# Fitting a nanobody to a greasy, charged helical surface

The site on this bacterial CsbD-like domain-containing protein poses a chemical problem. Its helices expose a tryptophan and several aliphatic side chains, mixed in with lysines, aspartates and glutamates. Covering the greasy parts is generally favorable, but stripping water from the nearby charges costs energy unless the binder offers them new partners.

The target: MQNNNKSIKDDWVKITRIIKARFKKITDDNIESMEENLELLTDHLQSIYGYTKDRADKELEKLKASIHAATKPKKKVSSKNEVSPNDTQQV

The starting nanobody: EVQLVESGGGLVQPGRSLTLSCAASGFTGRPLYMGWYRQAPGKQRELVAAIALGLTKYADSVKGRFTISRDNAKNSIYLQMNSLRPEDTALYYCAAVAGVRDPTEYWGQGTQVTVSS

This is the structural model for those sequences.
Amino acid sequence: MQNNNKSIKDDWVKITRIIKARFKKITDDNIESMEENLELLTDHLQSIYGYTKDRADKELEKLKASIHAATKPKKKVSSKNEVSPNDTQQV
Amino acid sequence: EVQLVESGGGLVQPGRSLTLSCAASGFTGRPLYMGWYRQAPGKQRELVAAIALGLTKYADSVKGRFTISRDNAKNSIYLQMNSLRPEDTALYYCAAVAGVRDPTEYWGQGTQVTVSS
């Protein structure tokens, strides 16, 4: 009936938003030129921001970590540390 | 015309393995986001695995058992499904988004995977 609240575009929007928020000078054309290889971002960082290769590589690692965290499924909540469900809540 | 064609579905016993394939054609370049989704009867469609910009993502229910891979030369993605369970029974769809400027979602027709004794 309804598609769920998640579509494949939701993950894509998160990834592209993170890239553009972190690197304001990176354009949509730059992103599309990477052809499924995020490692090519280092070329853009060097040419556009004047980064050294070492700096660009470190920034790429930070970006990958941010993308991974933002697209990670939520973990299930196990329990609160304050309350024992078998003990006090039943009273 | 853009097409995504799945193959490799079938009937298998629990604990066995199956490999799904999805061939993409008709795109002017390589799609930037591709993935596998599944829908069991009476359930909502859910993400199984995806590749975007070379990064992979898996649903918790399949981590360690399923592996997504991509062959850019063939514009294809694959889903290796190991240790199959009856709960994996579903219609499996390939999906893609072409790019930033063309965020159109493309879907295949689906391939049925049935895991049953």

Every structure and every change in binding here comes from computation, not measurement. Residues are numbered sequentially along each chain, not by an antibody scheme. Each design makes one or more swaps in the reference, the best design so far, and is compared with it.

## Around the binding loops

K57S, in CDR2, is predicted to be harmless but brings no gain. The binder's Lys57 forms a salt bridge with target Asp11 and a hydrogen bond to the backbone of target Thr71, while serine finds no lasting partner. Those polar links seem to add little net value, and the starting design stays the reference.

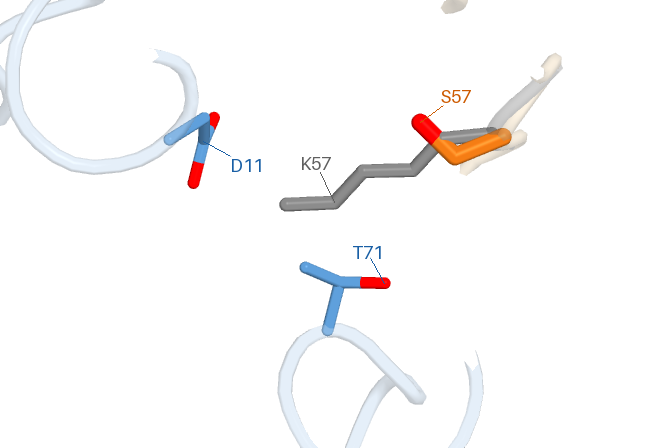
K57S beside target Asp11 and Thr71, with the old side chain in gray, the new one in orange and target residues in blue. Each close-up shows one of several predicted models, with close polar atoms joined by dashes; some don't hold up in repeat predictions, and the text doesn't count them.

P31M + A52K + E105P is predicted to diminish binding and is dropped. The binder's Pro31 and Ala52 only graze the target, whereas its Glu105 hydrogen-bonds to target Ser7 and rests against Ile8 and Lys9. The variant cannot be placed reliably, so contacts do not reveal which swap is responsible.

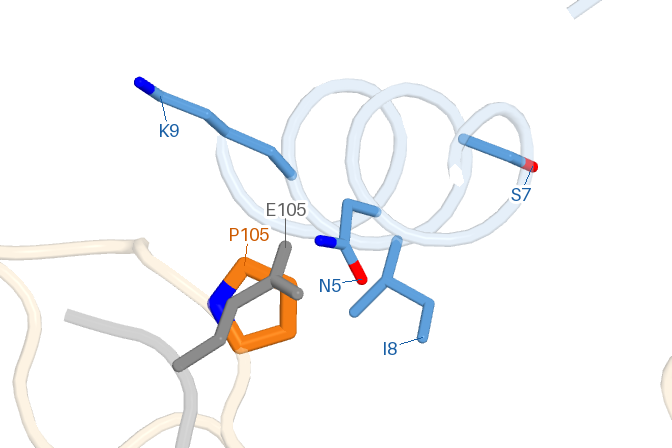
E105P with target Asn5, Ser7, Ile8 and Lys9.

With P103I, in CDR3, predicted affinity is higher. Proline merely brushes target Lys9, but isoleucine lies against both Lys9 and Val13, and binder Val97 now reaches Lys9 too. The added nonpolar contact along this helix probably explains the gain, and this design becomes the reference.

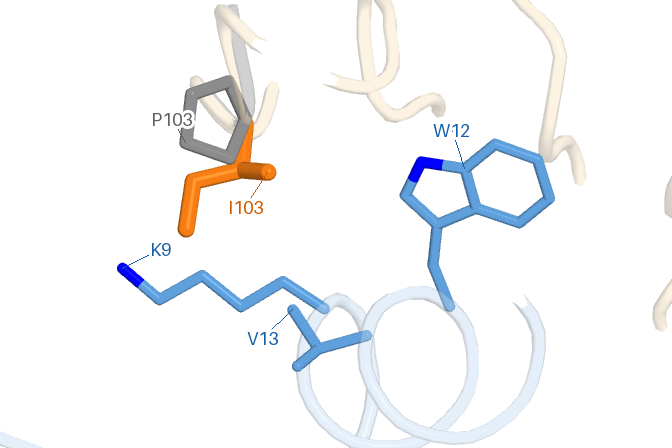
P103I near target Lys9, Trp12 and Val13, with the old binder laid onto the new pose.

## CDR2 and the patch around target Leu38

The predicted effect of L53V + I103W is negative. Valine keeps leucine's contacts with target Trp12 and Leu38, but loses Met34 and a backbone hydrogen bond with Leu38. Tryptophan at binder position 103 adds target Trp12 to its neighbors. Either the CDR2 losses or the ring's bulk could be the cost, and neither swap is kept.

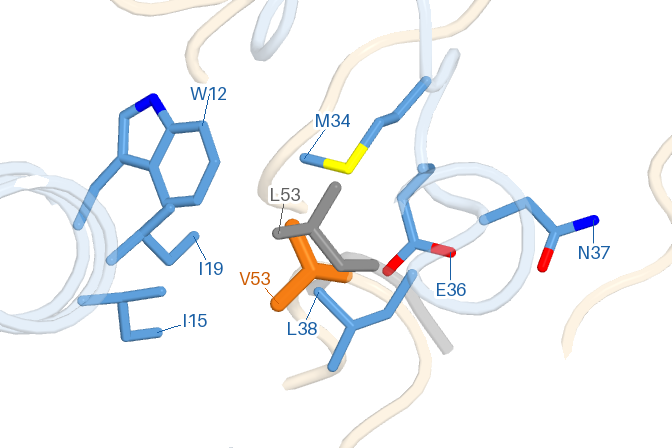
L53V among target residues including Trp12, Met34 and Leu38.

L55T is predicted to be harmful, so leucine stays. Binder Leu55 nestles against target Leu38, Lys64 and Ile67. The shorter, more polar threonine holds none of them, and binder Leu53 loses its backbone bond with Leu38. This patch appears to need a hydrophobic side chain with some reach.

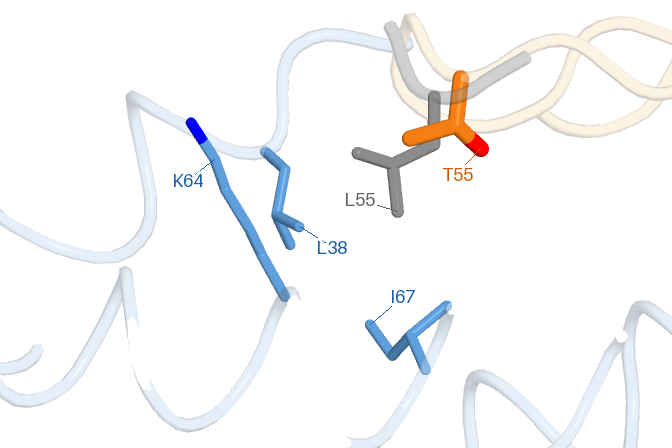
L55T facing target Leu38, Lys64 and Ile67.

## The acidic stretch

R101L makes the nanobody less likely to bind, by the model, and is set aside. Leucine still touches target Asp28, but gives up arginine's salt bridge with Asp29 and its backbone hydrogen bond to Glu32. A positive charge seems better suited to this cluster of acids.

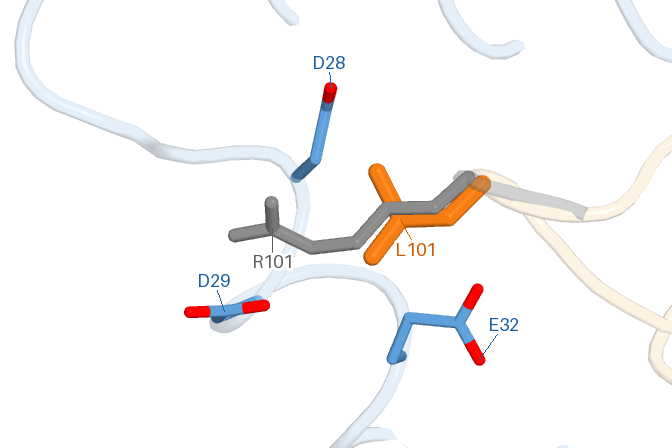
R101L with target Asp28, Asp29 and Glu32.

L32K, in CDR1, is predicted to boost binding and is carried forward. Leucine leans on target Trp12, Glu32 and Glu35 without pairing any charge. Lysine keeps the Trp12 contact and forms salt bridges with Glu32 and Glu36, although binder Val100 slips off target Thr16. Lysine plausibly suits this boundary because its carbon chain can cover the ring while its tip meets the acids.

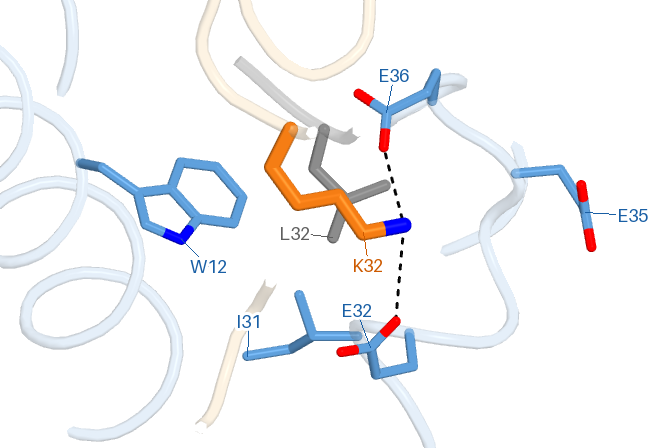
L32K amid target Trp12, Ile31, Glu32, Glu35 and Glu36.

## CDR2 and its neighbors

K57N + A95F + A98P is predicted to be helpful, and all three swaps enter the reference. Binder Asn57 gives up the salt bridge with target Asp11 and hydrogen-bonds to His68 and Thr71. In CDR3, Phe95 presents a larger surface than alanine to target Ile8, while position 98 has no stable contact before or after.

Other contacts shift as well. Binder Lys32 trades its salt bridge with target Glu32 for a bond to the Met34 backbone, binder Leu55 reaches target Leu63, and binder Tyr33 loses its hydrogen bond to target Asp11. No single swap can take the credit.

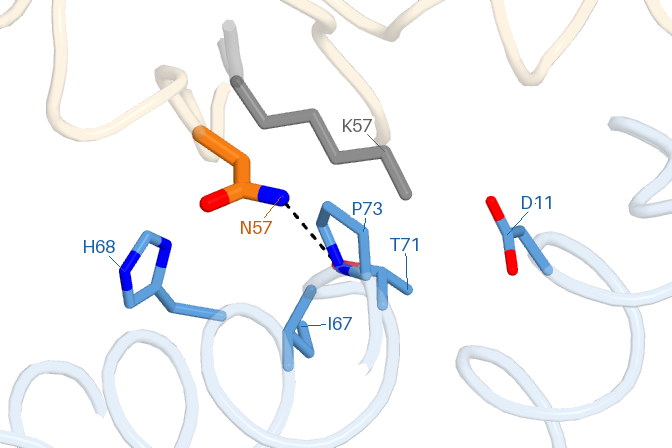
K57N with target residues including Asp11, His68 and Thr71.

L53V, now on its own, leaves predicted affinity about the same. In this pose, both leucine and valine touch target Met34 and bond through their backbone to Glu36, so leucine's extra length appears dispensable. That does not settle the earlier L53V + I103W result, which had a different background. The reference keeps leucine.

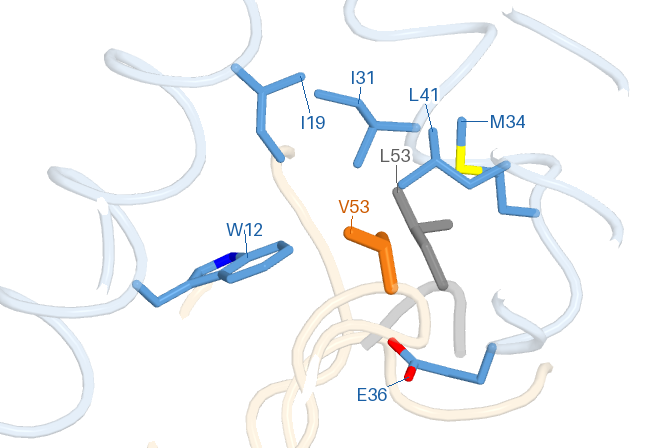
L53V near target Trp12, Met34, Glu36 and their neighbors.

## CDR1 and CDR3 around target Trp12

Y33W + V97I has a positive predicted effect and becomes the reference. Binder Trp33 retains tyrosine's contacts with target Ile8, Trp12 and Ile15 and adds Asp11. Binder Ile97 keeps target Ile8 and Trp12 and adds Lys9, while binder Lys32 gains a bond to the backbone of target Ile31. Together, the larger side chains probably cover this helix more fully.

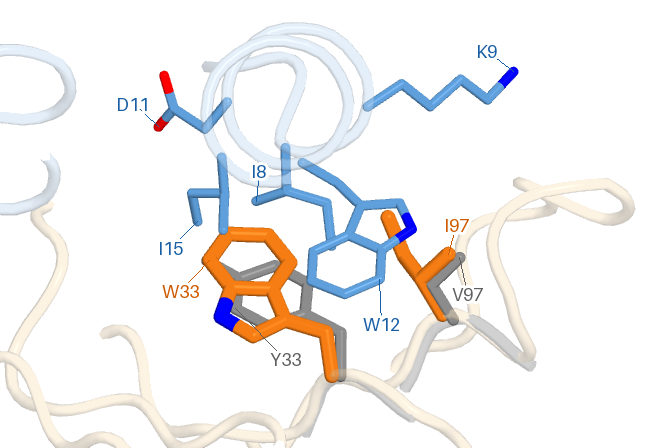
Y33W + V97I against target Ile8, Lys9, Asp11, Trp12 and Ile15.

Predicted affinity is far lower for K32P + W33Y + N57S, which is discarded. Proline still touches target Trp12, but loses lysine's salt bridge with Glu36 and its bonds to the backbone of Ile31, Glu32 and Met34. Binder Tyr33 misses target Asp11 and Ile15, and binder Ser57 lets go of target His68 and Thr71. CDR2 picks up other backbone bonds, apparently too little to offset the combined losses.

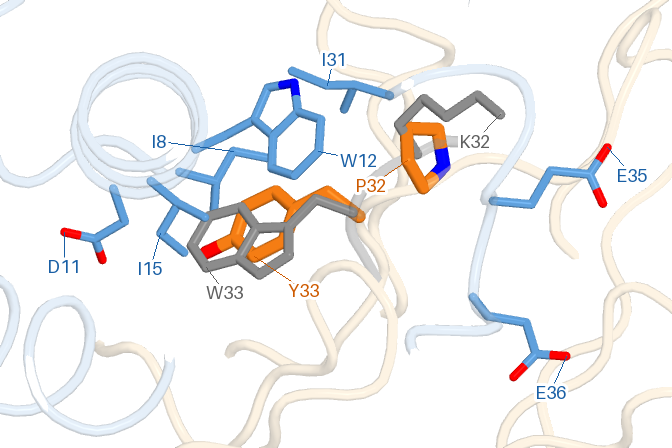
K32P + W33Y with target residues including Asp11, Trp12, Ile15 and Glu36.

W33Y + F95A + I97V, a return to starting residues, is predicted to diminish binding, so the reference stands. Binder Tyr33 loses target Ile8, and binder Lys32 loses its bond to target Ile31. The nanobody's Ala95 and Val97 keep the same partners as their larger counterparts. How fully the helix is covered may matter, though the swaps cannot be judged separately.

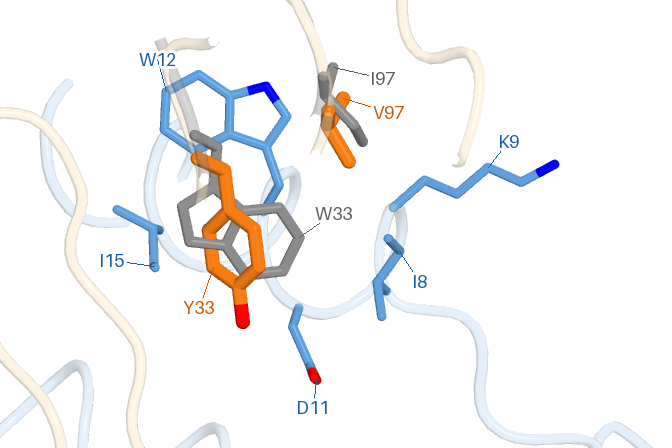
W33Y + I97V beside target Ile8, Lys9, Asp11, Trp12 and Ile15.

V100P is predicted to be very harmful and is not kept. Proline preserves valine's contacts with target Asp28, Ile31 and Glu32, though not Thr16. Binder positions 100 and 101 both lose their backbone hydrogen bonds to target Glu32, and binder Lys32 loses its salt bridge with target Glu36. Proline lacks a backbone NH and restricts loop shape, which likely explains the damage.

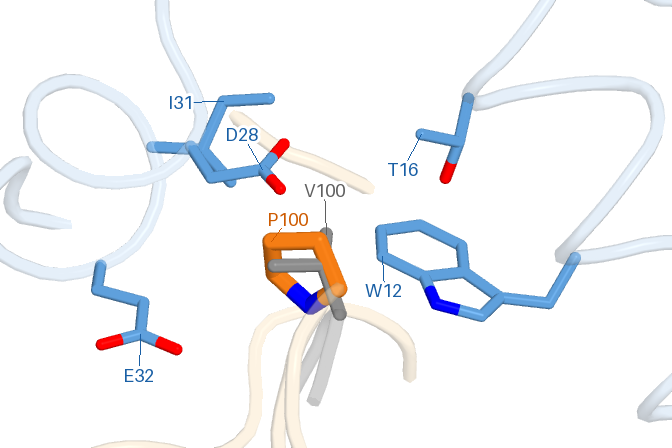
V100P with target Trp12, Thr16, Asp28, Ile31 and Glu32.

K32R makes binding much less likely, by the model, so lysine stays. Arginine carries the same charge, still touches target Trp12 and Glu32, and bonds to the backbone of Glu32 and Met34. However, it misses the Ile31 backbone and the Glu36 salt bridge, and binder Leu53 and Asn72 also lose hydrogen bonds to target Glu36. The site seems to fit lysine's compact tip better than arginine's broad, flat one.

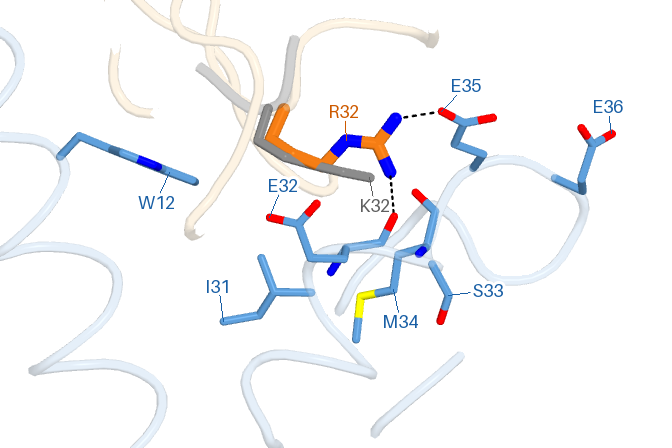
K32R beside target Trp12 and the stretch from Ile31 to Glu36.

For I97F, the predicted effect is strongly negative, and isoleucine is retained. Binder Ile97 sits against target Ile8, Lys9 and Trp12, but the phenylalanine variant yields no trustworthy arrangement of the complex. A rigid ring may be too bulky here, although there are no contacts to confirm it.

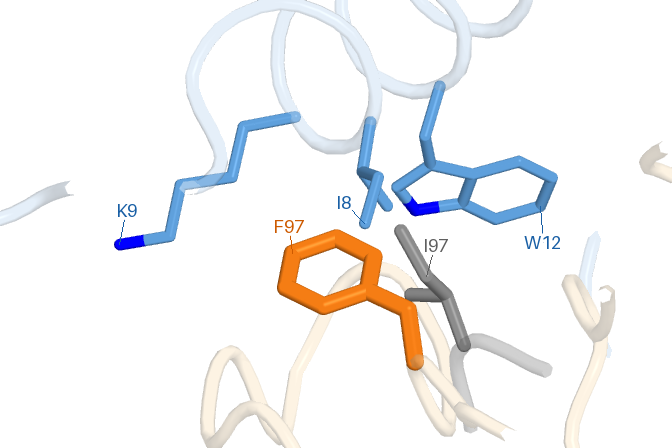
I97F with target Ile8, Lys9 and Trp12.

## The rim and the center

T56S lowers predicted affinity and is dropped. Threonine and serine both only skim target Lys64. Elsewhere, binder Lys32 loses its bond to the backbone of target Ile31, but the local contacts do not explain the result.

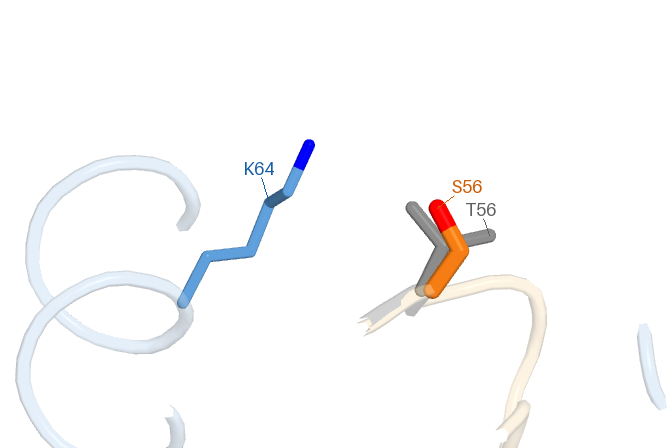
T56S next to target Lys64.

K32I + I97D + R101N is predicted to diminish binding sharply and is also dropped. The variant has no reliable modelled placement, so only the old contacts offer clues. The swaps remove the positive charges paired with target Glu36 and Asp29 and introduce an acid where isoleucine covered target Ile8 and Trp12. Any of these could contribute.

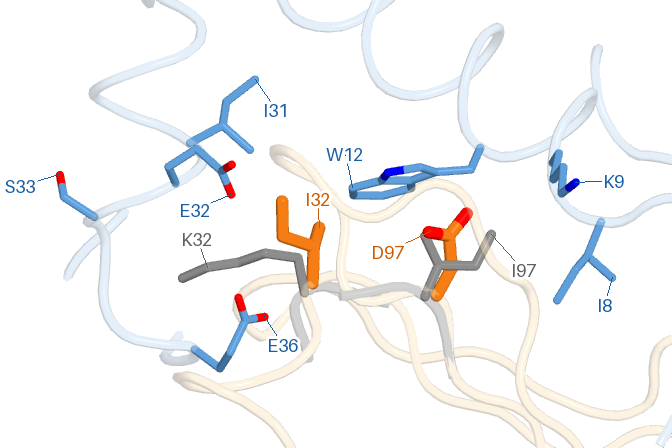
K32I + I97D near target Ile8, Trp12, Glu32 and Glu36, with the variant laid onto the reference's pose.

## What the target wants

The best design overall carries L32K + Y33W + K57N + A95F + V97I + A98P + P103I. Its predicted binding is far better than the starting nanobody's, and its interface is modelled with confidence.

Its sequence: EVQLVESGGGLVQPGRSLTLSCAASGFTGRPKWMGWYRQAPGKQRELVAAIALGLTNYADSVKGRFTISRDNAKNSIYLQMNSLRPEDTALYYCFAIPGVRDITEYWGQGTQVTVSS

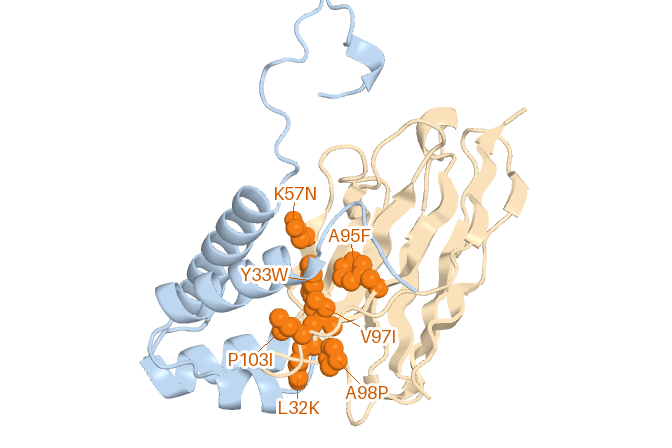
The final complex, with the target in pale blue, the binder in pale orange and the side chains that differ from the start as orange spheres.

The predictions favor broad hydrophobic cover for the target helix bearing Ile8 and Trp12. The binder supplies it with aromatic Trp33 and Phe95 and aliphatic Ile97 and Ile103, though only Ile103 shows its benefit as a lone swap. A leucine at binder position 55 suits the patch around target Leu38.

Along the acidic stretch, the predictions favor a binder with lysine at 32, arginine at 101, and a residue such as valine at 100 whose backbone can bond to target Glu32. At the rim, binder Thr56 is preferred to serine, and Asn57 offers hydrogen bonds to target His68 and Thr71. Binder position 53 accepts leucine or valine in the one direct comparison.

By the model, the choices to avoid in the binder are proline at 100, phenylalanine at 97, a short polar residue at 55, leucine at 101 and arginine at 32, where matching the target's charge appears to require matching its shape as well.